# Mutating a minibinder against a Spirosoma response regulatory domain

The target is a response regulatory domain-containing protein from Spirosoma, or possibly one domain of it.

Target sequence: MNEASNNSSGLPPTPPANRKPLLGMSFLVVEDYPLNVLFAKRLLEGWCGQIDVAKNGQEALELLNPARHTMVLMDLQMPVMDGYESARRMRERGETLPIIALTADTTVDIETQVQANGLNGILTKPLQSDRLLKLILDYQSPETR

Starting binder: QKFLKKSENDKKMKKIIKKLEKLFEKFAKKIEEADDSDGDGSDKKEIAEKLYEDVRKLLKQAGGNGGPVKKLVNQRMEQFKVIVQ

Folding the sequences together gives this model.
Amino acid sequence: MNEASNNSSGLPPTPPANRKPLLGMSFLVVEDYPLNVLFAKRLLEGWCGQIDVAKNGQEALELLNPARHTMVLMDLQMPVMDGYESARRMRERGETLPIIALTADTTVDIETQVQANGLNGILTKPLQSDRLLKLILDYQSPETR
Amino acid sequence: QKFLKKSENDKKMKKIIKKLEKLFEKFAKKIEEADDSDGDGSDKKEIAEKLYEDVRKLLKQAGGNGGPVKKLVNQRMEQFKVIVQ
């Protein structure tokens, strides 16, 4: 009978996590504030995701490539064309990829506006790495499609 | 005239927040330039140290009534650590 305790007096180290959880994914990040762009880039590339950046909703429409991009991260409040209008126009083109709203707005009406314009989910700014990663991975799961 | 003093303080805080946002934009640009170079990353540490010094000076200008300024800096602090890596 083994008398050894569970490999020491403390909790074991967490098993190694997947170090490349976003490998093979490509993101279109739609954001006009440079610090937010850089932060998103660090997180996504640190997880081995690829990223293209658009600085407004119109540029997003021009850069979106459904053969390349697997998800859009879309700031809702931008000059030129806001994220709601940009998402709606993507859906009018027949684009079906996940579009995730990024917003500082926590009002009750945000979910209704997001759904009405064809966006699939919401993350509050400032982005939190754990929430961002979990949301992205949840969209890869067949159960959450 | 407590109301007038509060209104004057709000203008001061908005001005300091504008200066902070310009510092953050300059920081982001310098980090991107350092990423594009063949350097070993030591320039990023220097850029961050300069940012922290400039932010500290603006926090001093905000003083005890600098709640919005402190909130903005606190929200960004963890992002700065990620960005510099």

All structures and binding effects described here come from computation, not measurement.

## Trial 1: Q79R/I83V

The complex bearing Q79R/I83V is predicted to be far looser than that of the baseline, the best design so far and here the starting one. On the binder's third helix, Gln79 rests on target Phe39, while Ile83 touches target Leu35, Leu38 and Phe39 and hydrogen-bonds through its backbone to target Arg42. The variant has no reliable pose. Adding charge and shortening a side chain could each be costly on this hydrophobic patch.

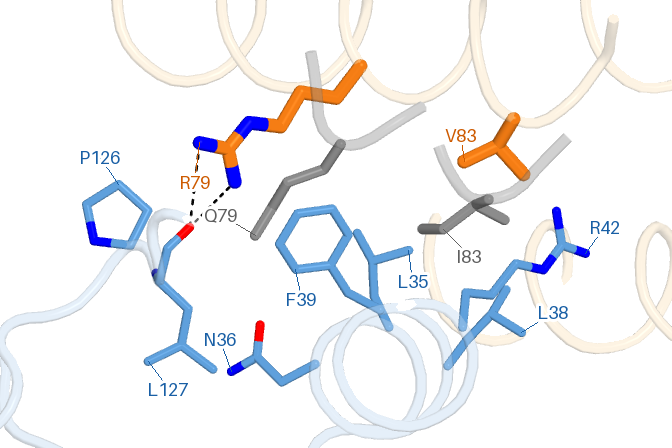
Q79R/I83V near target Leu35, Leu38, Phe39 and Arg42, with old side chains gray, new ones orange and target residues blue. The close-ups each come from a single predicted structure, whose polar contacts are dashed; the text goes by what most predictions agree on, which may be fewer bonds.

## Trial 2: E21F/R76V

E21F/R76V in the binder weakens predicted binding. Glu21, on the first helix, only grazes target Tyr33. Arg76, on the third, lies against target Tyr33 and Leu35 and hydrogen-bonds to target Asn36. Valine lacks both its reach and its polar tip, a plausible cause, though the variant's pose is too uncertain to confirm it.

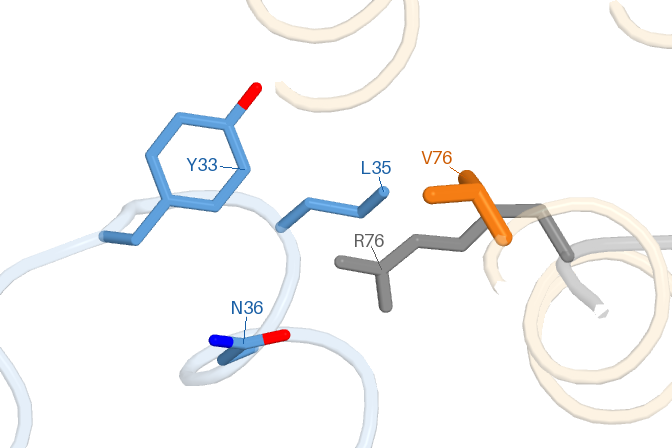
R76V beside target Tyr33, Leu35 and Asn36.

## Trial 3: E21V/E25M

In the prediction, E21V/E25M seems inconsequential for binding. Binder Val21 grazes target Tyr33 just as glutamate does. One turn along, Met25 keeps the contact of Glu25 with target Pro34 and also reaches Tyr33. The added contact brings no evident gain, and the baseline stands.

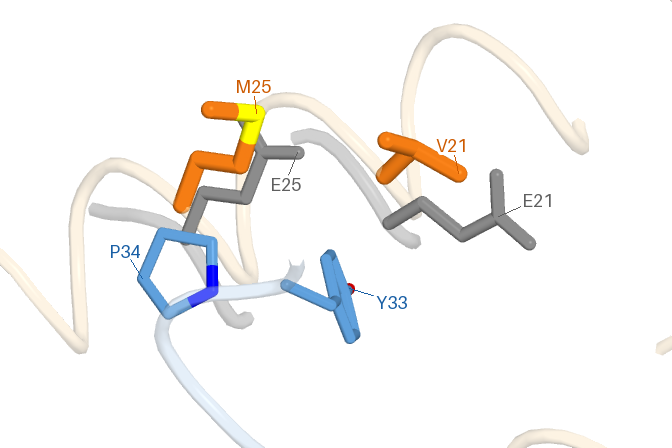
E21V/E25M beside target Tyr33 and Pro34.

## Trial 4: F27T/A28L

Judged against the baseline, the predicted hold of F27T/A28L is neither firmer nor looser. On the binder's first helix, Thr27 gives up the contact of Phe27 with target Leu35, while Leu28 keeps alanine's partners, target Pro34 and Leu35, and adds Leu38. Binder Gln79 also reaches Leu35, but Ile31 leaves target Leu38 and Arg76 loses its hydrogen bond. Gains and losses may cancel, and the pair is not kept.

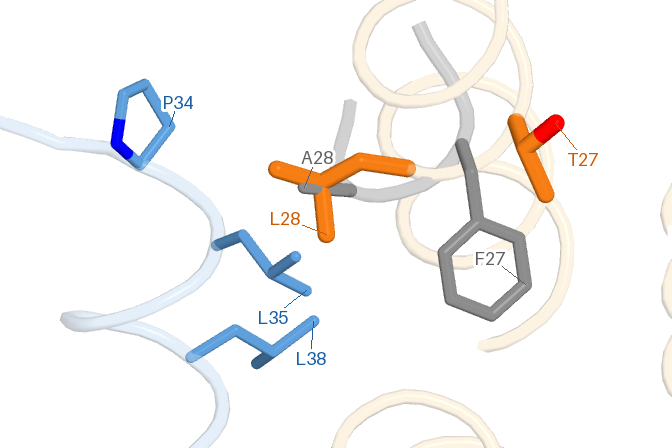
F27T/A28L beside target Pro34, Leu35 and Leu38.

## Trial 5: Q79L/V82Y

The takeaway for Q79L/V82Y is that predicted binding deteriorates. In the baseline, binder Gln79 and Val82 both touch target Phe39, and Val82 also meets target Arg42 and Leu43. One mutation removes a polar amide and the other adds a bulky ring. Without a dependable pose, contacts cannot tell which matters.

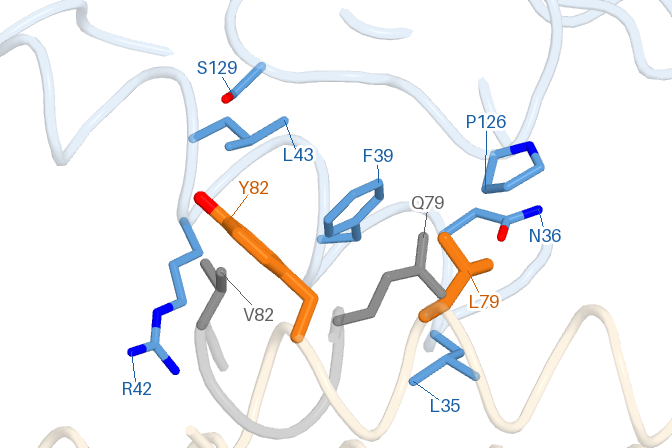
Q79L/V82Y near target Asn36, Phe39, Arg42 and Leu43.

## Trial 6: A28G/R76L

With A28G/R76L in place, predicted binding falls sharply, and no convincing pose emerges. Glycine removes the binder methyl group that sits on target Pro34 and Leu35, and it tends to destabilize helices. Leucine cannot reproduce the hydrogen bond from binder Arg76 to target Asn36. Either loss could contribute.

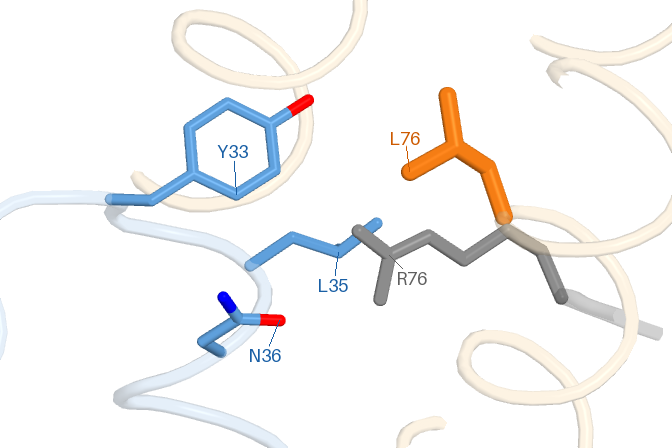
R76L beside target Tyr33, Leu35 and Asn36.

## Trial 7: E21L/A28T

The modelled complex with E21L/A28T is about as tight as the baseline's. Binder Leu21 loses glutamate's faint touch on target Tyr33, and Thr28 stays on target Pro34 but leaves Leu35. Position 28 apparently tolerates some variety of side chains, though the pair is not carried forward.

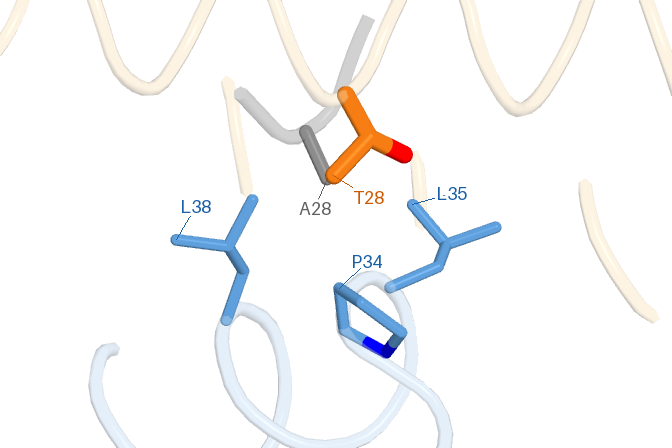
A28T beside target Pro34, Leu35 and Leu38.

## Trial 8: E25W/R76I

Placing E25W/R76I in the binder weakens computed binding. Tryptophan puts a large ring where Glu25 meets target Pro34, and isoleucine removes the group that hydrogen-bonds to target Asn36. The new contacts cannot be modelled reliably, but replacing binder Arg76 with a hydrophobic residue again accompanies a decline.

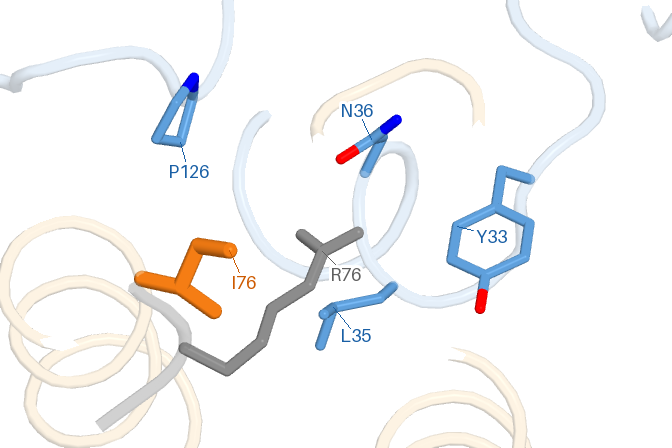
R76I beside target Tyr33, Leu35 and Asn36.

## Trial 9: F24L/A28G

F24L/A28G appears unfavorable to predicted binding. Binder Phe24 and Ala28 lie a helical turn apart, and both touch target Leu35. Shrinking them together probably leaves that leucine less well covered, although the variant gives no trustworthy pose in which to check this.

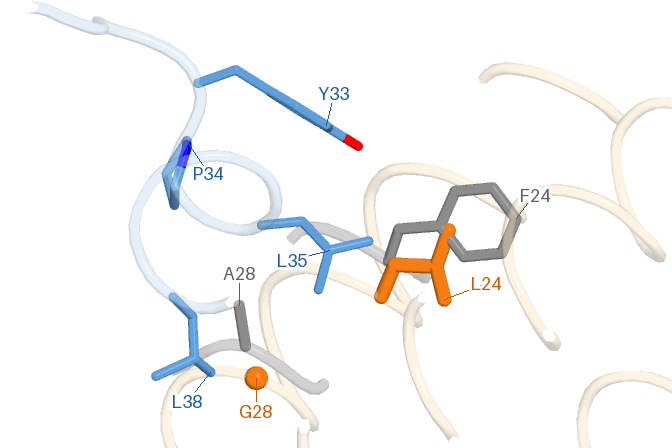
F24L/A28G near target Pro34, Leu35 and Leu38.

## Trial 10: F24H/R76A

Relative to the baseline, F24H/R76A has a far looser predicted hold and no well-defined pose. Histidine offers target Leu35 a smaller, more polar ring than binder Phe24 does. Alanine removes nearly all of binder Arg76, another partner of Leu35. The pair may therefore strip that leucine from both helices while also abandoning target Asn36.

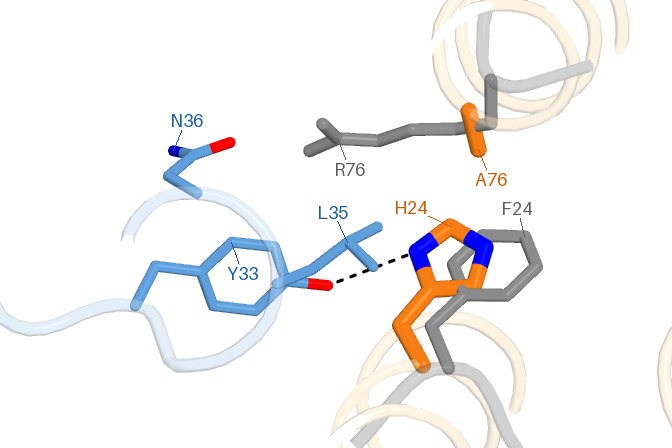
F24H/R76A beside target Tyr33, Leu35 and Asn36.

## Trial 11: D43Y/V82Y

For D43Y/V82Y, the takeaway is a large improvement in predicted binding, and the variant becomes the baseline. Binder position 43, on the second helix, has no lasting target contact as either residue. Tyr82 keeps valine's partners, target Phe39, Arg42 and Leu43, and its broad ring may cover them better. Binder Glu21 gains a backbone hydrogen bond with target Tyr33, Gln75 reaches target Pro126, and Gln79 reaches target Leu35, which Phe27 leaves.

Neither mutation can take the credit alone. Because V82Y also appears in trial 5, the decline there may stem from Q79L, or the gain here may depend on D43Y.

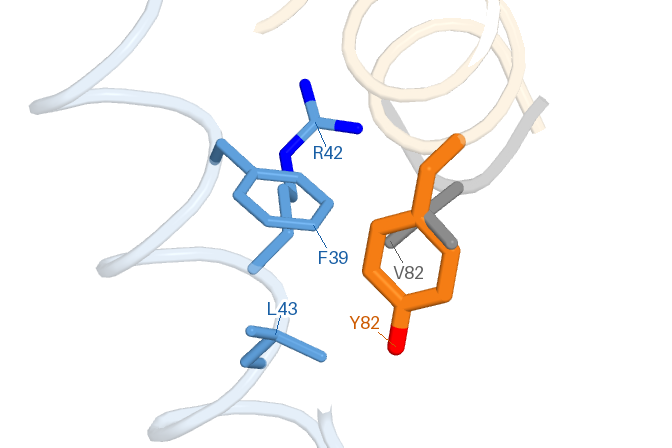
V82Y beside target Phe39, Arg42 and Leu43.

## Trial 12: E25L/A28G

With E25L/A28G, modelled binding drops steeply. Binder Leu25 keeps target Pro34 but loses the contact Glu25 now makes with Tyr33. Gly28 gives up alanine's contact with target Leu35 and merely brushes Leu38. On the third helix, Gln79 leaves Leu35 and Tyr82 leaves target Arg42, suggesting a wider disturbance. Every pair containing Gly28 has fared worse, unlike those with leucine or threonine, so this position probably needs a side chain.

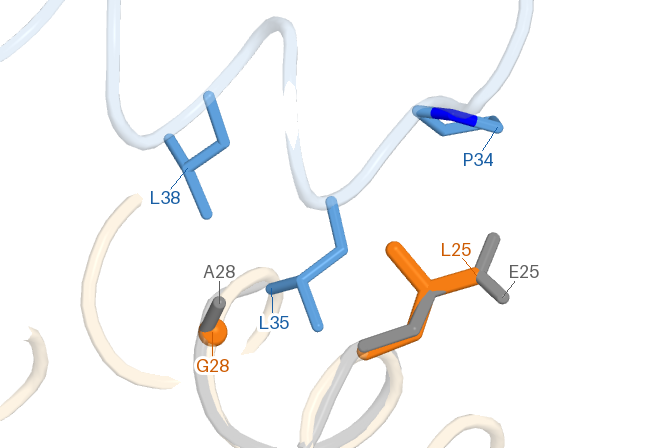
E25L/A28G near target Pro34, Leu35 and Leu38, with the old binder laid onto the new pose.

## Trial 13: L51V/G67V

The complex bearing L51V/G67V is predicted to be tighter, and this variant becomes the baseline. Neither binder position, 51 on the second helix or 67 on the third, makes sustained contact with the target before or after. Binder Phe27 returns to target Leu35, while Ile83 leaves it and Glu25 leaves target Tyr33. These exchanges do not explain the gain, which may come from altered packing within the binder.

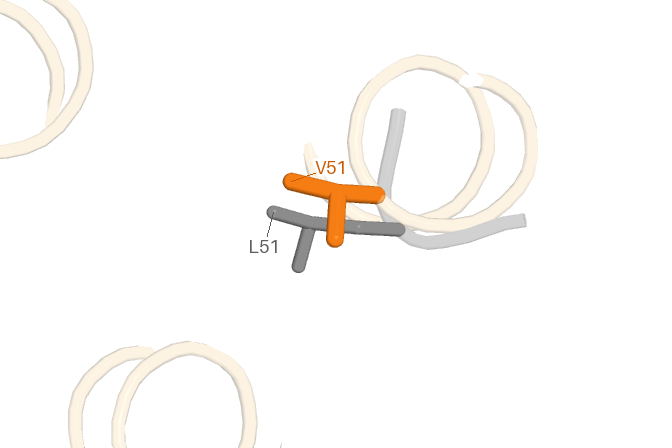
L51V, with no target residue close enough to be drawn.

## Trial 14: K50M/R76K

K50M/R76K in the binder greatly weakens predicted binding, leaving no reliable pose. Binder Lys50 has no regular target partner, whereas Arg76 still engages target Tyr33, Leu35 and Asn36. Lysine preserves the charge but is shorter and lacks arginine's flat guanidinium group, so charge alone may not suffice here.

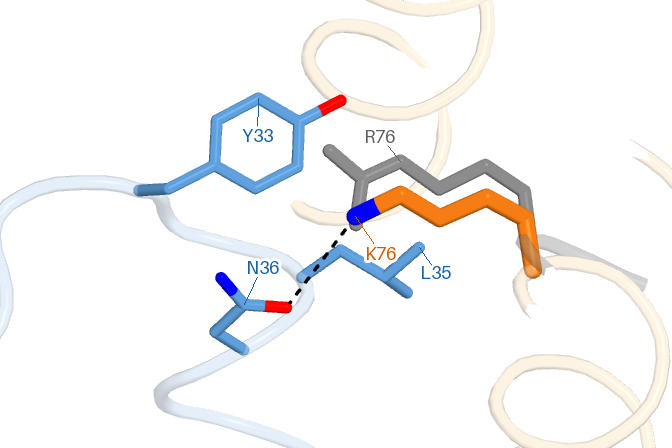
R76K beside target Tyr33, Leu35 and Asn36.

## Trial 15: Q79M/F80I

Placed in the baseline, Q79M/F80I seems unfavorable to computed binding. Binder Gln79 by now touches target Leu35, Phe39 and Pro126 and hydrogen-bonds to Asn36. Met79 rests on Leu35, Asn36 and Phe39, but loses Pro126 and the hydrogen bond. Binder Ile80 reaches Leu35, which Phe80 no longer does, and Arg76 gains a hydrogen bond to target Tyr33.

The first helix meanwhile loses the Glu21 backbone bond to target Tyr33, the Ala28 contact with target Leu35 and the Glu32 contact with target Leu38. The added hydrophobic contact apparently fails to offset these losses.

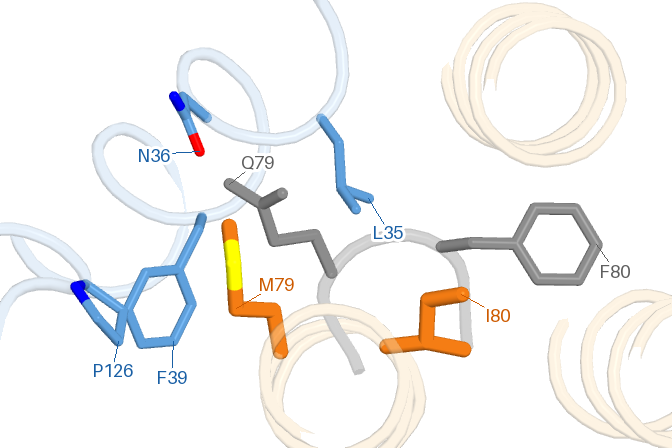
Q79M/F80I beside target Leu35, Asn36, Phe39 and Pro126.

## Trial 16: S42V/R76K

Compared with the baseline, the predicted hold of S42V/R76K is looser. Binder position 42 remains without a steady target contact. Lys76 still lies against target Tyr33 and Leu35 but forms no hydrogen bond to Asn36. Binder Glu21 also loses its packing and a hydrogen bond with Tyr33, and Glu32 leaves target Leu38. Arginine may help organize the contacts around it.

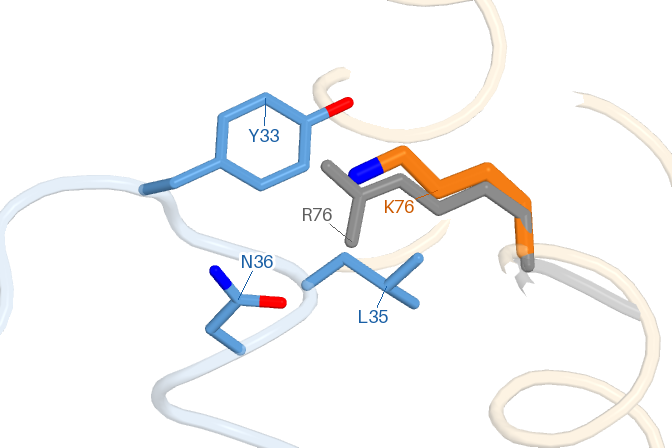
R76K next to target Tyr33, Leu35 and Asn36.

## Trial 17: I47V/R76K

The takeaway for I47V/R76K is that predicted binding deteriorates markedly. Binder position 47, on the second helix, has no steady target partner as either residue. Lys76 retains only target Leu35, losing Tyr33 and Asn36. Binder Glu21 again loses a hydrogen bond to Tyr33, and Ile83 stops packing against target Arg42. Lysine seems a poor substitute, though a smaller residue at 47 could also unsettle the fold.

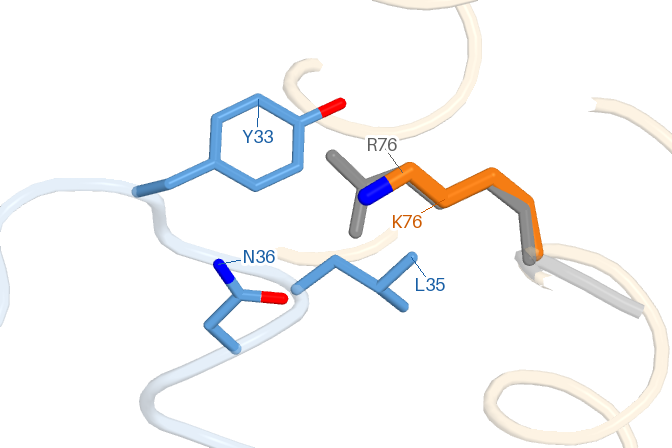
R76K near target Tyr33, Leu35 and Asn36.

## Trial 18: R76K/I83L

With R76K/I83L in place, predicted binding falls a long way. This time binder Lys76 keeps all of arginine's contacts, including the bond to target Asn36. Leu83 likewise keeps those of isoleucine with target Leu38, Phe39 and Arg42, and adds Leu35. However, binder Glu21 loses a hydrogen bond to target Tyr33, Phe27 leaves Leu35, and Lys44 comes close to the like-charged target Arg42. These shifts may contribute, but losing the Asn36 bond cannot be the whole explanation for the poor showing of lysine variants.

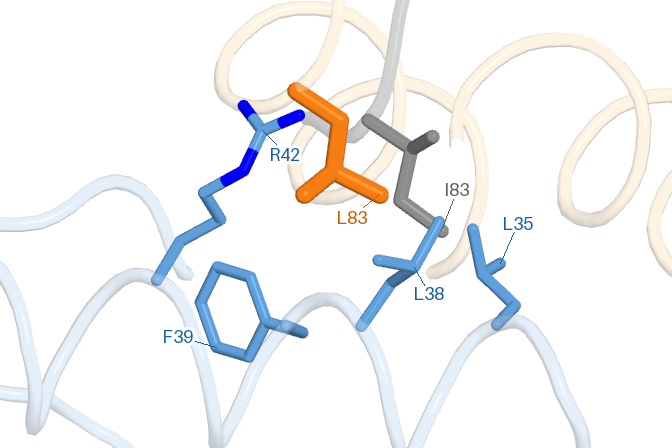
I83L beside target Leu35, Leu38, Phe39 and Arg42.

## The final design

The best design is that of trial 13, carrying D43Y/L51V/G67V/V82Y. It is predicted to bind far better than the starting binder, and its interface is modelled with confidence.

Final binder: QKFLKKSENDKKMKKIIKKLEKLFEKFAKKIEEADDSDGDGSYKKEIAEKVYEDVRKLLKQAGGNGVPVKKLVNQRMEQFKYIVQ

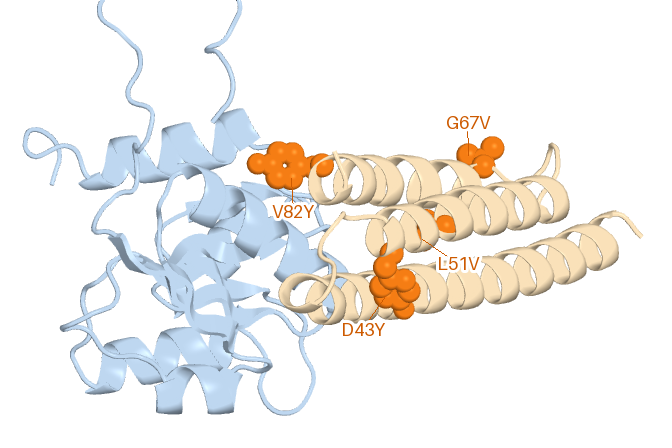
The final complex, with the target pale blue, the binder pale orange and the side chains that differ from the start as orange spheres.

## What this target wants from a binder

The predictions favor hydrophobic cover for target Pro34, Leu35, Leu38, Phe39 and Leu43, bordered by polar contacts to Tyr33, Asn36 and Arg42. Since mutations come in pairs, preferences at single positions are inferences.

On the binder's first helix, the predictions favor keeping Phe24 against target Leu35 and a side chain at 28, where alanine suffices. Positions 21, 25 and 27 tolerate some substitutions in the starting design, although Glu21 hydrogen-bonds to target Tyr33 in the final one. Binder Ile31 and Glu32 cover target Leu38, and Asp35 forms a salt bridge with target Arg42.

On the third helix, they favor Arg76 and Gln79, which combine packing with hydrogen bonds to target Asn36, and Ile83 against target Leu38, Phe39 and Arg42. Binder Tyr82, over target Phe39, Arg42 and Leu43, is favored when paired with Tyr43. The L51V/G67V pair also helps from outside the interface.

The predictions disfavor glycine at binder position 28, smaller or more polar residues at 24, the tested replacements of Gln79 and Ile83, and most consistently the replacement of Arg76, even by lysine.